Scientist: An aspartate sits on a helix of the target, right beside the starting nanobody's CDR2 loop. The target is a Rhodobacterales phage tail assembly chaperone (protein E, or 41 or 14): MDLPITISLKRPITVDGKTIDSLTFDEPTIGAQIDYAELEDELGLAEMRHALANAGASDTGPDGIPASVSMRVTQFWIEALAGLPKGAARGIKASDQMAVNTAVDAVLSVQAAGSDEAPEVGNESPAL

The nanobody begins as: QVQLVESGGGSVQAGGSLRLSCAASGRTGDLISSAWFRQAPGKERENVAVILWFLGRTYYAESVKGRFTISRDNAKNTVYLQMNSLKPEDTAVYYCAASSDYDLMLTRETGYDYWGQGTQVTVSS

Folding the sequences together gives this model.
Amino acid sequence: MDLPITISLKRPITVDGKTIDSLTFDEPTIGAQIDYAELEDELGLAEMRHALANAGASDTGPDGIPASVSMRVTQFWIEALAGLPKGAARGIKASDQMAVNTAVDAVLSVQAAGSDEAPEVGNESPAL
Amino acid sequence: QVQLVESGGGSVQAGGSLRLSCAASGRTGDLISSAWFRQAPGKERENVAVILWFLGRTYYAESVKGRFTISRDNAKNTVYLQMNSLKPEDTAVYYCAASSDYDLMLTRETGYDYWGQGTQVTVSS
Repeated sequence: MDLPITISLKRPITVDGKTIDSLTFDEPTIGAQIDYAELEDELGLAEMRHALANAGASDTGPDGIPASVSMRVTQFWIEALAGLPKGAARGIKASDQMAVNTAVDAVLSVQAAGSDEAPEVGNESPAL
Repeated sequence: QVQLVESGGGSVQAGGSLRLSCAASGRTGDLISSAWFRQAPGKERENVAVILWFLGRTYYAESVKGRFTISRDNAKNTVYLQMNSLKPEDTAVYYCAASSDYDLMLTRETGYDYWGQGTQVTVSS
């Protein structure tokens, strides 16, 4: 997979008074990794994952991570990987969500793998 | 280079539940998305659900929302489809699919590079 990944938006958004009709996602910076660790602390996400693992529950099922928490994590990575200001991803329209989320997931999956093996989710990944 | 093996299909009465599994093996580290598709007799294959491997975001066909749940266990490289409140119209061959290439066509067959052989689900009245 070749980075960066560029997505054309079906519905352009406005960021700081400028129209944005595409987003380009590149590998996370060390700063983004630090900021993500701070977000995890704020959300109590590590504790949620630990409790779910102890209960044998999936992160993605109806009893998993609350949607509001999952969406904040997704918003963070959209902004961090595309170089957008905080909050800008909130303007992305529903018709673009799948394409944007797929591109972010692809970038983060490459960073987590480091090899041909599947990534280990929940312990090492800055995203989820 | 990825192999997908479905299991868990079978026969069940309407209102019942089944859980399908799709185990992935081979070069799975590049997987971006997985999905379930189904094909009823005489119909085209249709998307049922999609899951992104890293973020865990899920998407569902309207006909299964609230009844089916896609989930994953990345430690086992396995994707599940929990099917509740089954109806006779859910009768189909269910296929697991996965993609390692970035693609915007996650609800279309052409968005997936790897396919399982399918497992039959039969829901009787």

Numbering each chain sequentially, how do they meet?

Colleague: Every structure and outcome here is a computed prediction, with no laboratory measurement behind it. That aspartate is target Asp105. The binder's CDR2 lies along its helix, while CDR3 covers the Met98 end and reaches target Ile5 and Ile7 on a strand.

Scientist: The first mutant combines Leu52 to Gln, Phe54 to Ile, Leu55 to Arg and Thr107 to Phe. What happens?

Colleague: Originally, the three CDR2 residues cover target Asn101 through Ala112, with backbone hydrogen bonds from 54 and 55 to Asp105, and Thr107 rests on target Met98. The modelled interface deteriorates. No reliable pose emerges, and no single substitution can be blamed.

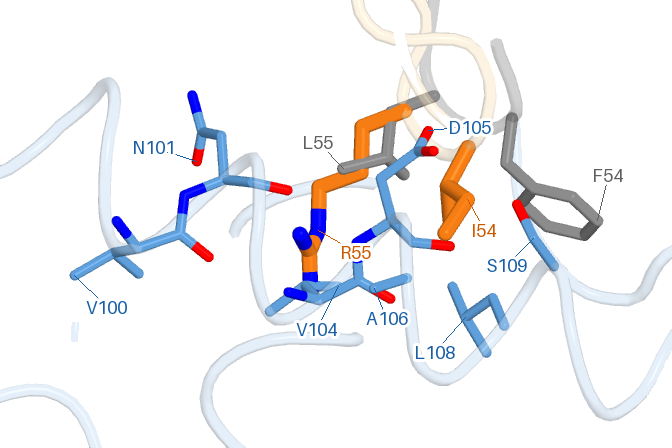
Phe54 to Ile and Leu55 to Arg on the earlier pose near target Asp105 and Leu108, with old side chains gray, new ones orange and target residues blue. Only one of the repeated predictions is pictured each time, with dashes for its possible hydrogen bonds; the text goes by what most predictions agree on, which may be fewer bonds.

Scientist: What about Leu52 to Val, Gly56 to Leu, Leu104 to Ile and Leu106 to Asp?

Colleague: Gly56 only grazes the target, while Leu52 meets its Asn101, Thr102 and Asp105, Leu104 its Ile7 and Ala99, and Leu106 its Met98 and Thr102. Again the modelled interface deteriorates, leaving the pose uncertain. A charge beside Met98 could be costly, but the causes are entangled.

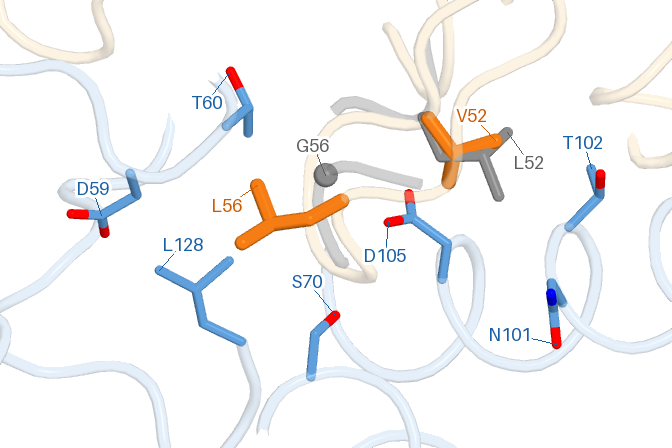
Gly56 to Leu and Leu52 to Val on the earlier pose, near target Thr60, Asn101 and Asp105.

Scientist: And Leu52 to Pro alone?

Colleague: That replaces the leucine lying across target Asn101, Thr102 and Asp105. The modelled interface deteriorates, with no dependable placement. Proline probably lacks the reach, and may distort the start of the loop.

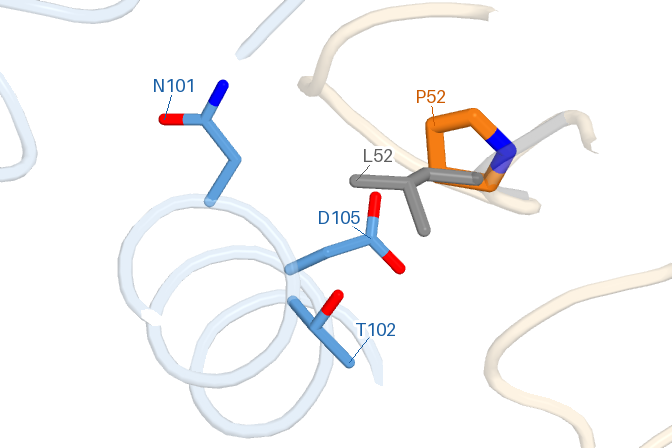
Leu52 to Pro on the earlier pose, beside target Asn101, Thr102 and Asp105.

Scientist: How does Leu55 to Val fare?

Colleague: Leu55 nestles against target Asn101, Val104 and Asp105. With valine, the modelled interface deteriorates and the pose becomes doubtful. Being hydrophobic seems insufficient, and leucine's length and shape may matter.

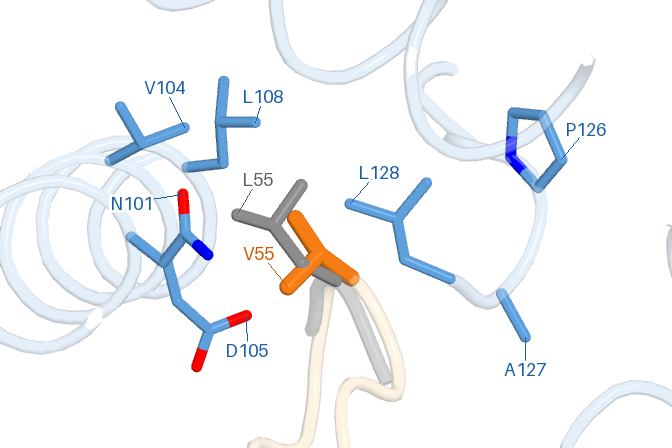
Leu55 to Val near target Asn101, Val104, Asp105 and Leu108.

Scientist: In CDR3, what does Tyr102 to Met do?

Colleague: The tyrosine bridges target Ile5 and Ile7 to Thr102 and Ala103. The modelled interface holds about level, so the starting design remains the incumbent, the best so far. Methionine touches target Met1, Ala106, Ser109 and Val110 instead, apparently trading one largely nonpolar patch for another.

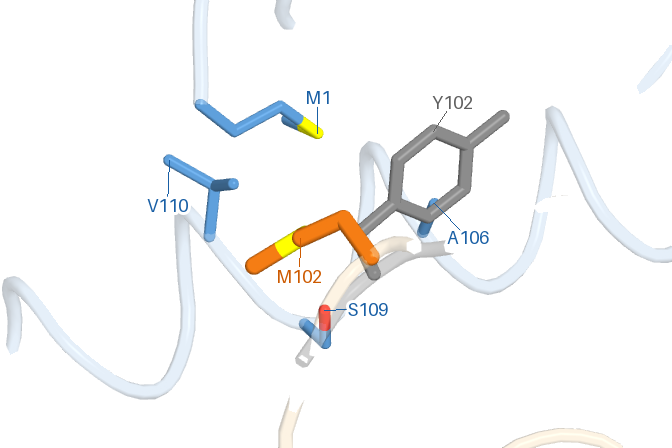
Tyr102 to Met, with the old binder on the new pose, near target Met1, Ala106, Ser109 and Val110.

Scientist: What of Phe54 to Ile by itself?

Colleague: Phe54 lies on target Asp105, Leu108, Ser109 and Ala112. The modelled interface improves, making this mutant the incumbent. Isoleucine gives up Ala112 but keeps the rest, including the backbone bond to Asp105. A compact hydrophobe may sit more comfortably against the helix.

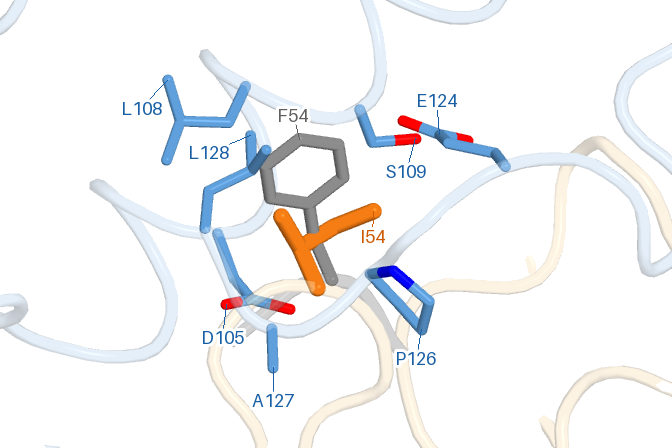
Phe54 to Ile beside target Asp105, Leu108 and Ser109.

Scientist: And Leu106 to Pro on that background?

Colleague: Leu106 contacts target Met98 and Thr102. Here the modelled interface improves, and the proline is carried forward. It touches only Met98, and binder Ile32 loses target Ala106, so added contact is not the explanation. Proline may stiffen CDR3 in a useful shape.

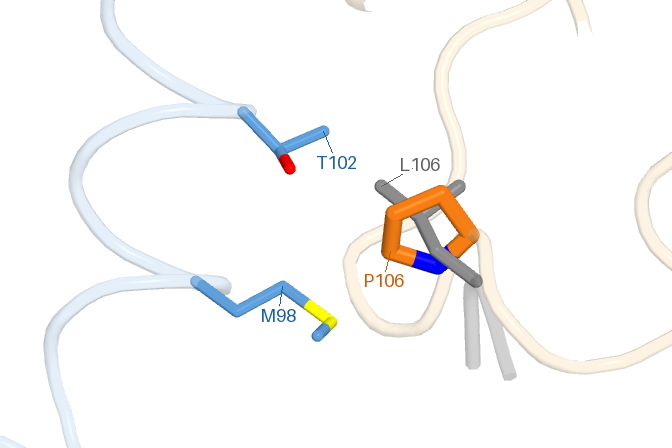
Leu106 to Pro beside target Met98 and Thr102.

Scientist: Suppose we combine Ile32 to Ser, Leu55 to Phe, Arg57 to Phe and Asp103 to Asn?

Colleague: In the incumbent, Ile32 touches target Ser109, and Leu55 now sits against target Thr74, Trp77 and Leu108. Arg57 hydrogen-bonds to target Ser70 and meets Thr74 and Asn101, while Asp103 skims target Thr102. The modelled interface deteriorates sharply, and no convincing pose remains. Two new rings might crowd CDR2, though neither is isolated.

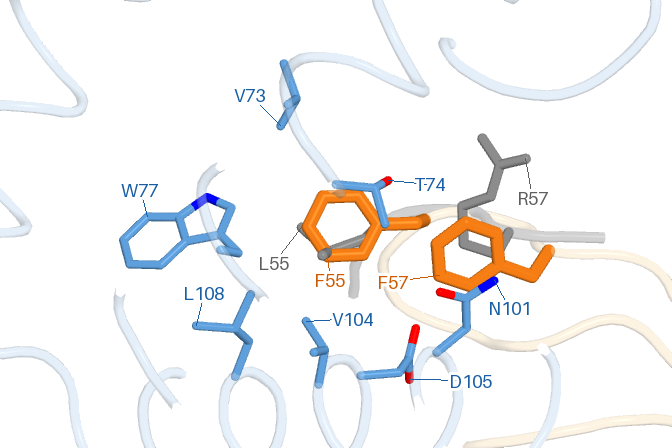
Leu55 to Phe and Arg57 to Phe near target Thr74, Trp77 and Asn101.

Scientist: What about just Ile32 to Leu?

Colleague: This CDR1 residue leans on target Ser109. The modelled interface is essentially unchanged, and the incumbent keeps Ile32. Leucine merely brushes target Met1, Asp105 and Ser109, suggesting a tolerant edge position.

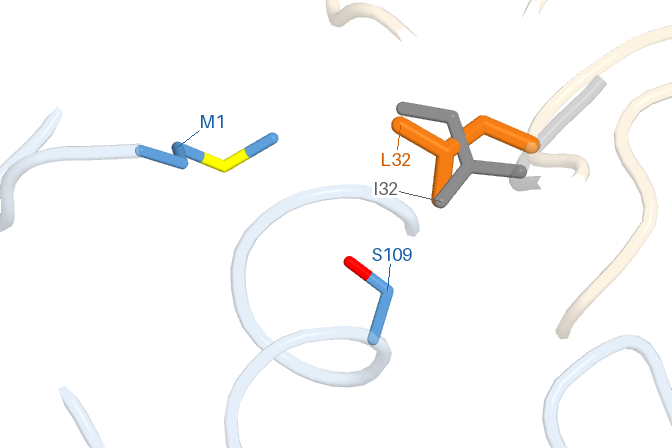
Ile32 to Leu near target Met1 and Ser109.

Scientist: And Asp103 to Leu?

Colleague: The aspartate hardly reaches target Thr102. With the substitution, the modelled interface deteriorates. Leu103 gains a backbone hydrogen bond to that threonine, but binder Leu104 loses target Ile7. Perhaps the aspartate helps shape the loop.

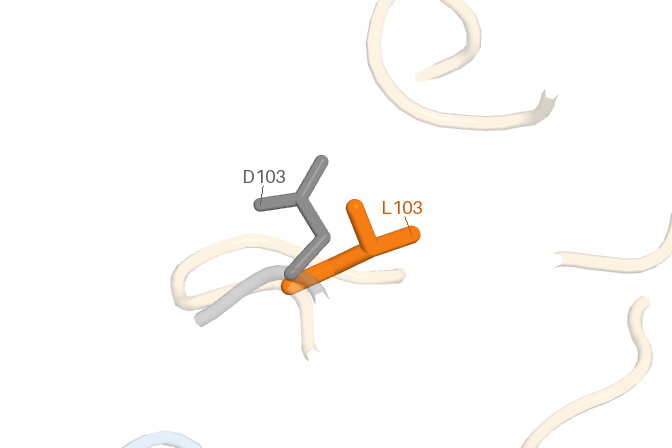
Asp103 to Leu, with no target residue near enough to draw.

Scientist: Take Trp53 to Tyr, Tyr59 to Pro, Leu104 to Arg and Pro106 to Thr together.

Colleague: Trp53 bonds through its backbone to target Asp105, and Tyr59 lies on target Met98 while hydrogen-bonding to Asn101. Leu104 meets target Ile7, and Pro106 also meets Met98. The modelled interface deteriorates severely, without a trustworthy pose. Any of the four could contribute.

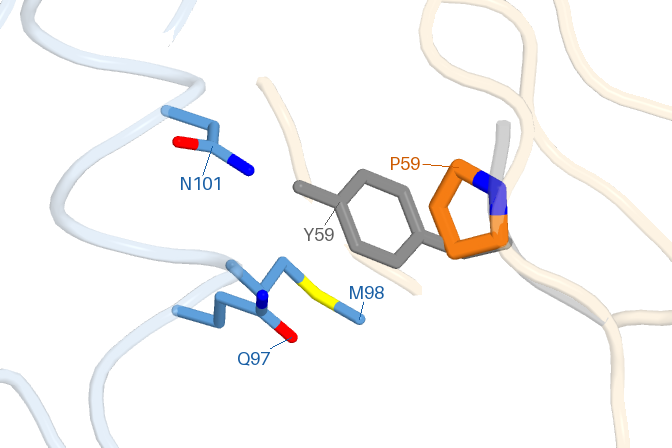
Tyr59 to Pro on the earlier pose, near target Gln97, Met98 and Asn101.

Scientist: What does Tyr59 to Val do alone?

Colleague: It removes the ring on target Met98 and the hydrogen bond to Asn101. The modelled interface deteriorates greatly, and the binder finds no firm placement. Tyrosine likely does two jobs that a short nonpolar side chain cannot, as may also apply to the proline.

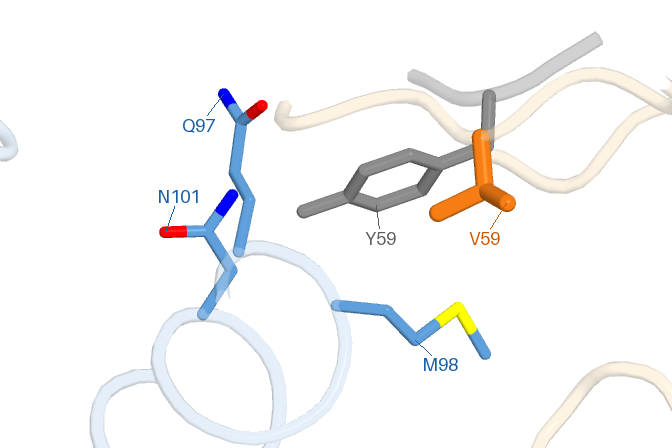
Tyr59 to Val near target Gln97, Met98 and Asn101.

Scientist: And Trp53 to Arg?

Colleague: Trp53's one steady contact is its backbone bond to target Asp105. The modelled interface improves, giving a new incumbent. Arginine keeps that bond, binder Ile32 regains target Ala106, and binder Leu52 and Tyr102 lose target Thr102. Positive charge may suit this acidic target, but no salt bridge appears, and the contacts leave the gain unexplained.

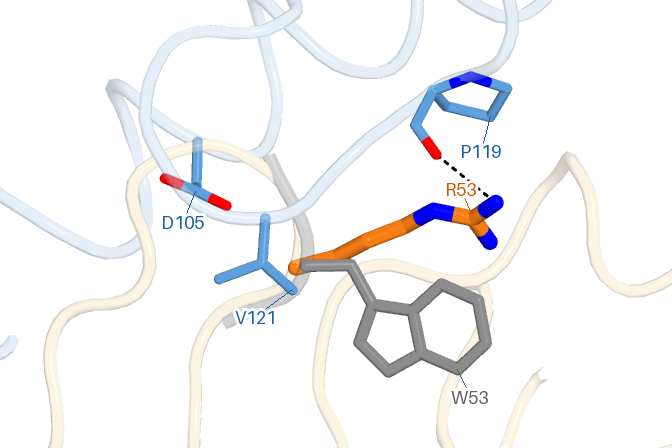
Trp53 to Arg near target Asp105, Pro119 and Val121.

Scientist: How about Leu104 to Lys?

Colleague: By now Leu104 has no lasting target contact. The modelled interface deteriorates by a wide margin. Lysine has none either, so contacts offer no explanation. Charge may be unwelcome near target Ile7 and Ala99, which this position touched earlier.

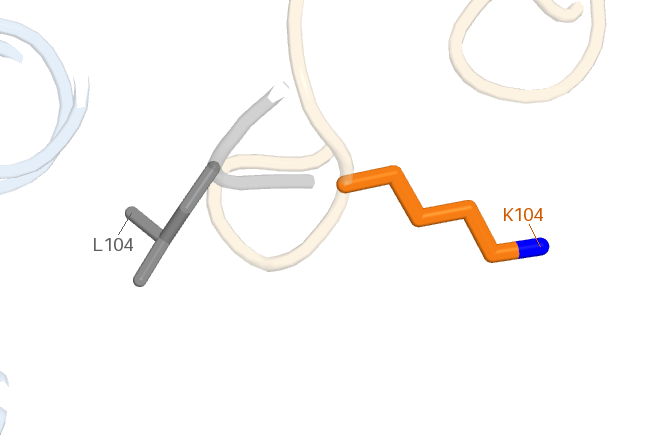
Leu104 to Lys, with the old binder on the new pose and no target residue near enough to draw.

Scientist: What comes of Arg57 to Asn, Tyr102 to Phe, Leu104 to Pro and Gly111 to Ala?

Colleague: Beforehand, Arg57 bonds to target Ser70 and touches Met71, Thr74 and Asn101. Tyr102 meets target Met1, Ile5 and Ala106, while the other two make no steady contact. The modelled interface improves, and all four enter the incumbent. Phe102 spans target Ile5, Ile7, Thr102, Ala103 and Ala106, Pro104 reaches Ala99, Asn57 keeps only Asn101, and Ala111 stays clear. Binder Leu52 and Pro106 recover target Thr102, while binder Arg72 loses a backbone bond to target Thr60. Snugger nonpolar packing by CDR3 is plausible, but the credit belongs to the set.

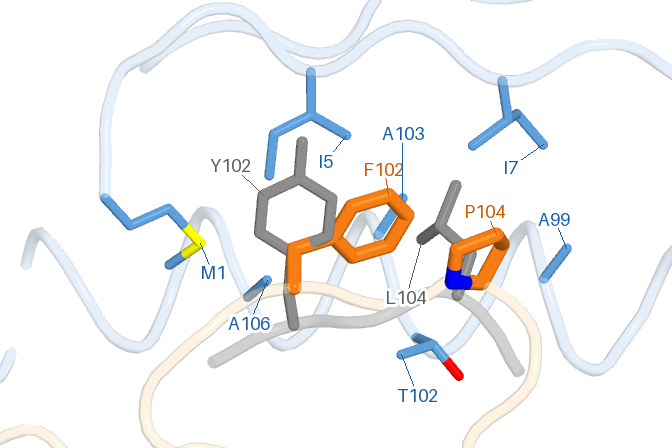
Tyr102 to Phe and Leu104 to Pro near target Ile5, Ile7, Ala99 and Ala103.

Scientist: And Ile54 to Pro?

Colleague: Ile54 touches target Asp105, Leu108 and Ser109, with a backbone bond to the aspartate. The modelled interface deteriorates, so Ile54 stays. Proline keeps the packing, but both it and Arg53 lose their bonds to Asp105, probably because proline has no backbone NH and constrains the turn. Pro106 also loses target Thr102. New contacts from Leu55 to target Asp105 and from Asn57 to target Thr74 evidently do not compensate.

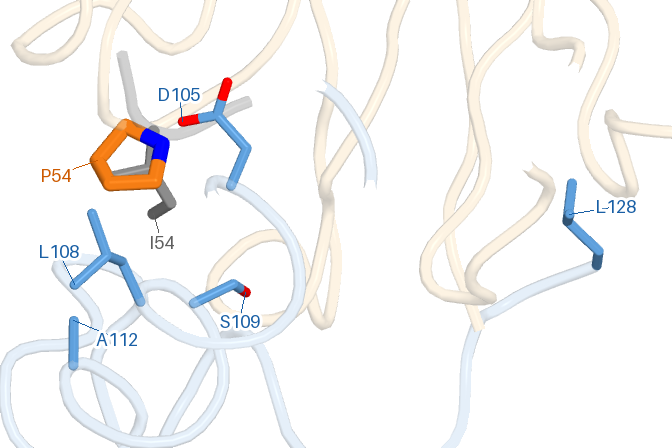
Ile54 to Pro beside target Asp105, Leu108 and Ser109.

Scientist: Which design comes out best overall?

Colleague: The one carrying Arg53, Ile54, Asn57, Phe102, Pro104, Pro106 and Ala111. Its modelled interface is confidently placed and improves greatly on the start: QVQLVESGGGSVQAGGSLRLSCAASGRTGDLISSAWFRQAPGKERENVAVILRILGNTYYAESVKGRFTISRDNAKNTVYLQMNSLKPEDTAVYYCAASSDFDPMPTRETAYDYWGQGTQVTVSS

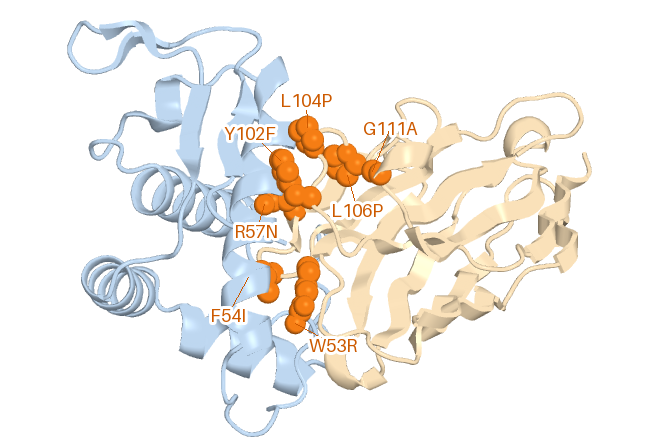
The whole final complex, with the target pale blue, the binder pale orange and side chains differing from the start as orange spheres.

Scientist: So what does this target want from a binder?

Colleague: The predictions favor a CDR2 whose backbone at 53, 54 and 55 hydrogen-bonds to target Asp105. Around that anchor they favor leucine at 52 against the helix, arginine at 53, compact isoleucine at 54, and leucine at 55 against target Thr74, Trp77 and Leu108. Binder Tyr59 is favored for covering target Met98 while bonding to Asn101.

In CDR3, they favor a hydrophobic side chain at 102, with phenylalanine bridging the target's strand and helix in the best design, and proline at 106 against Met98. Proline at 104 is supported only in combination. They argue against proline at 52 or 54, valine at 55 or 59, leucine at 103 and lysine at 104, even though those last two positions can look nearly idle at the interface.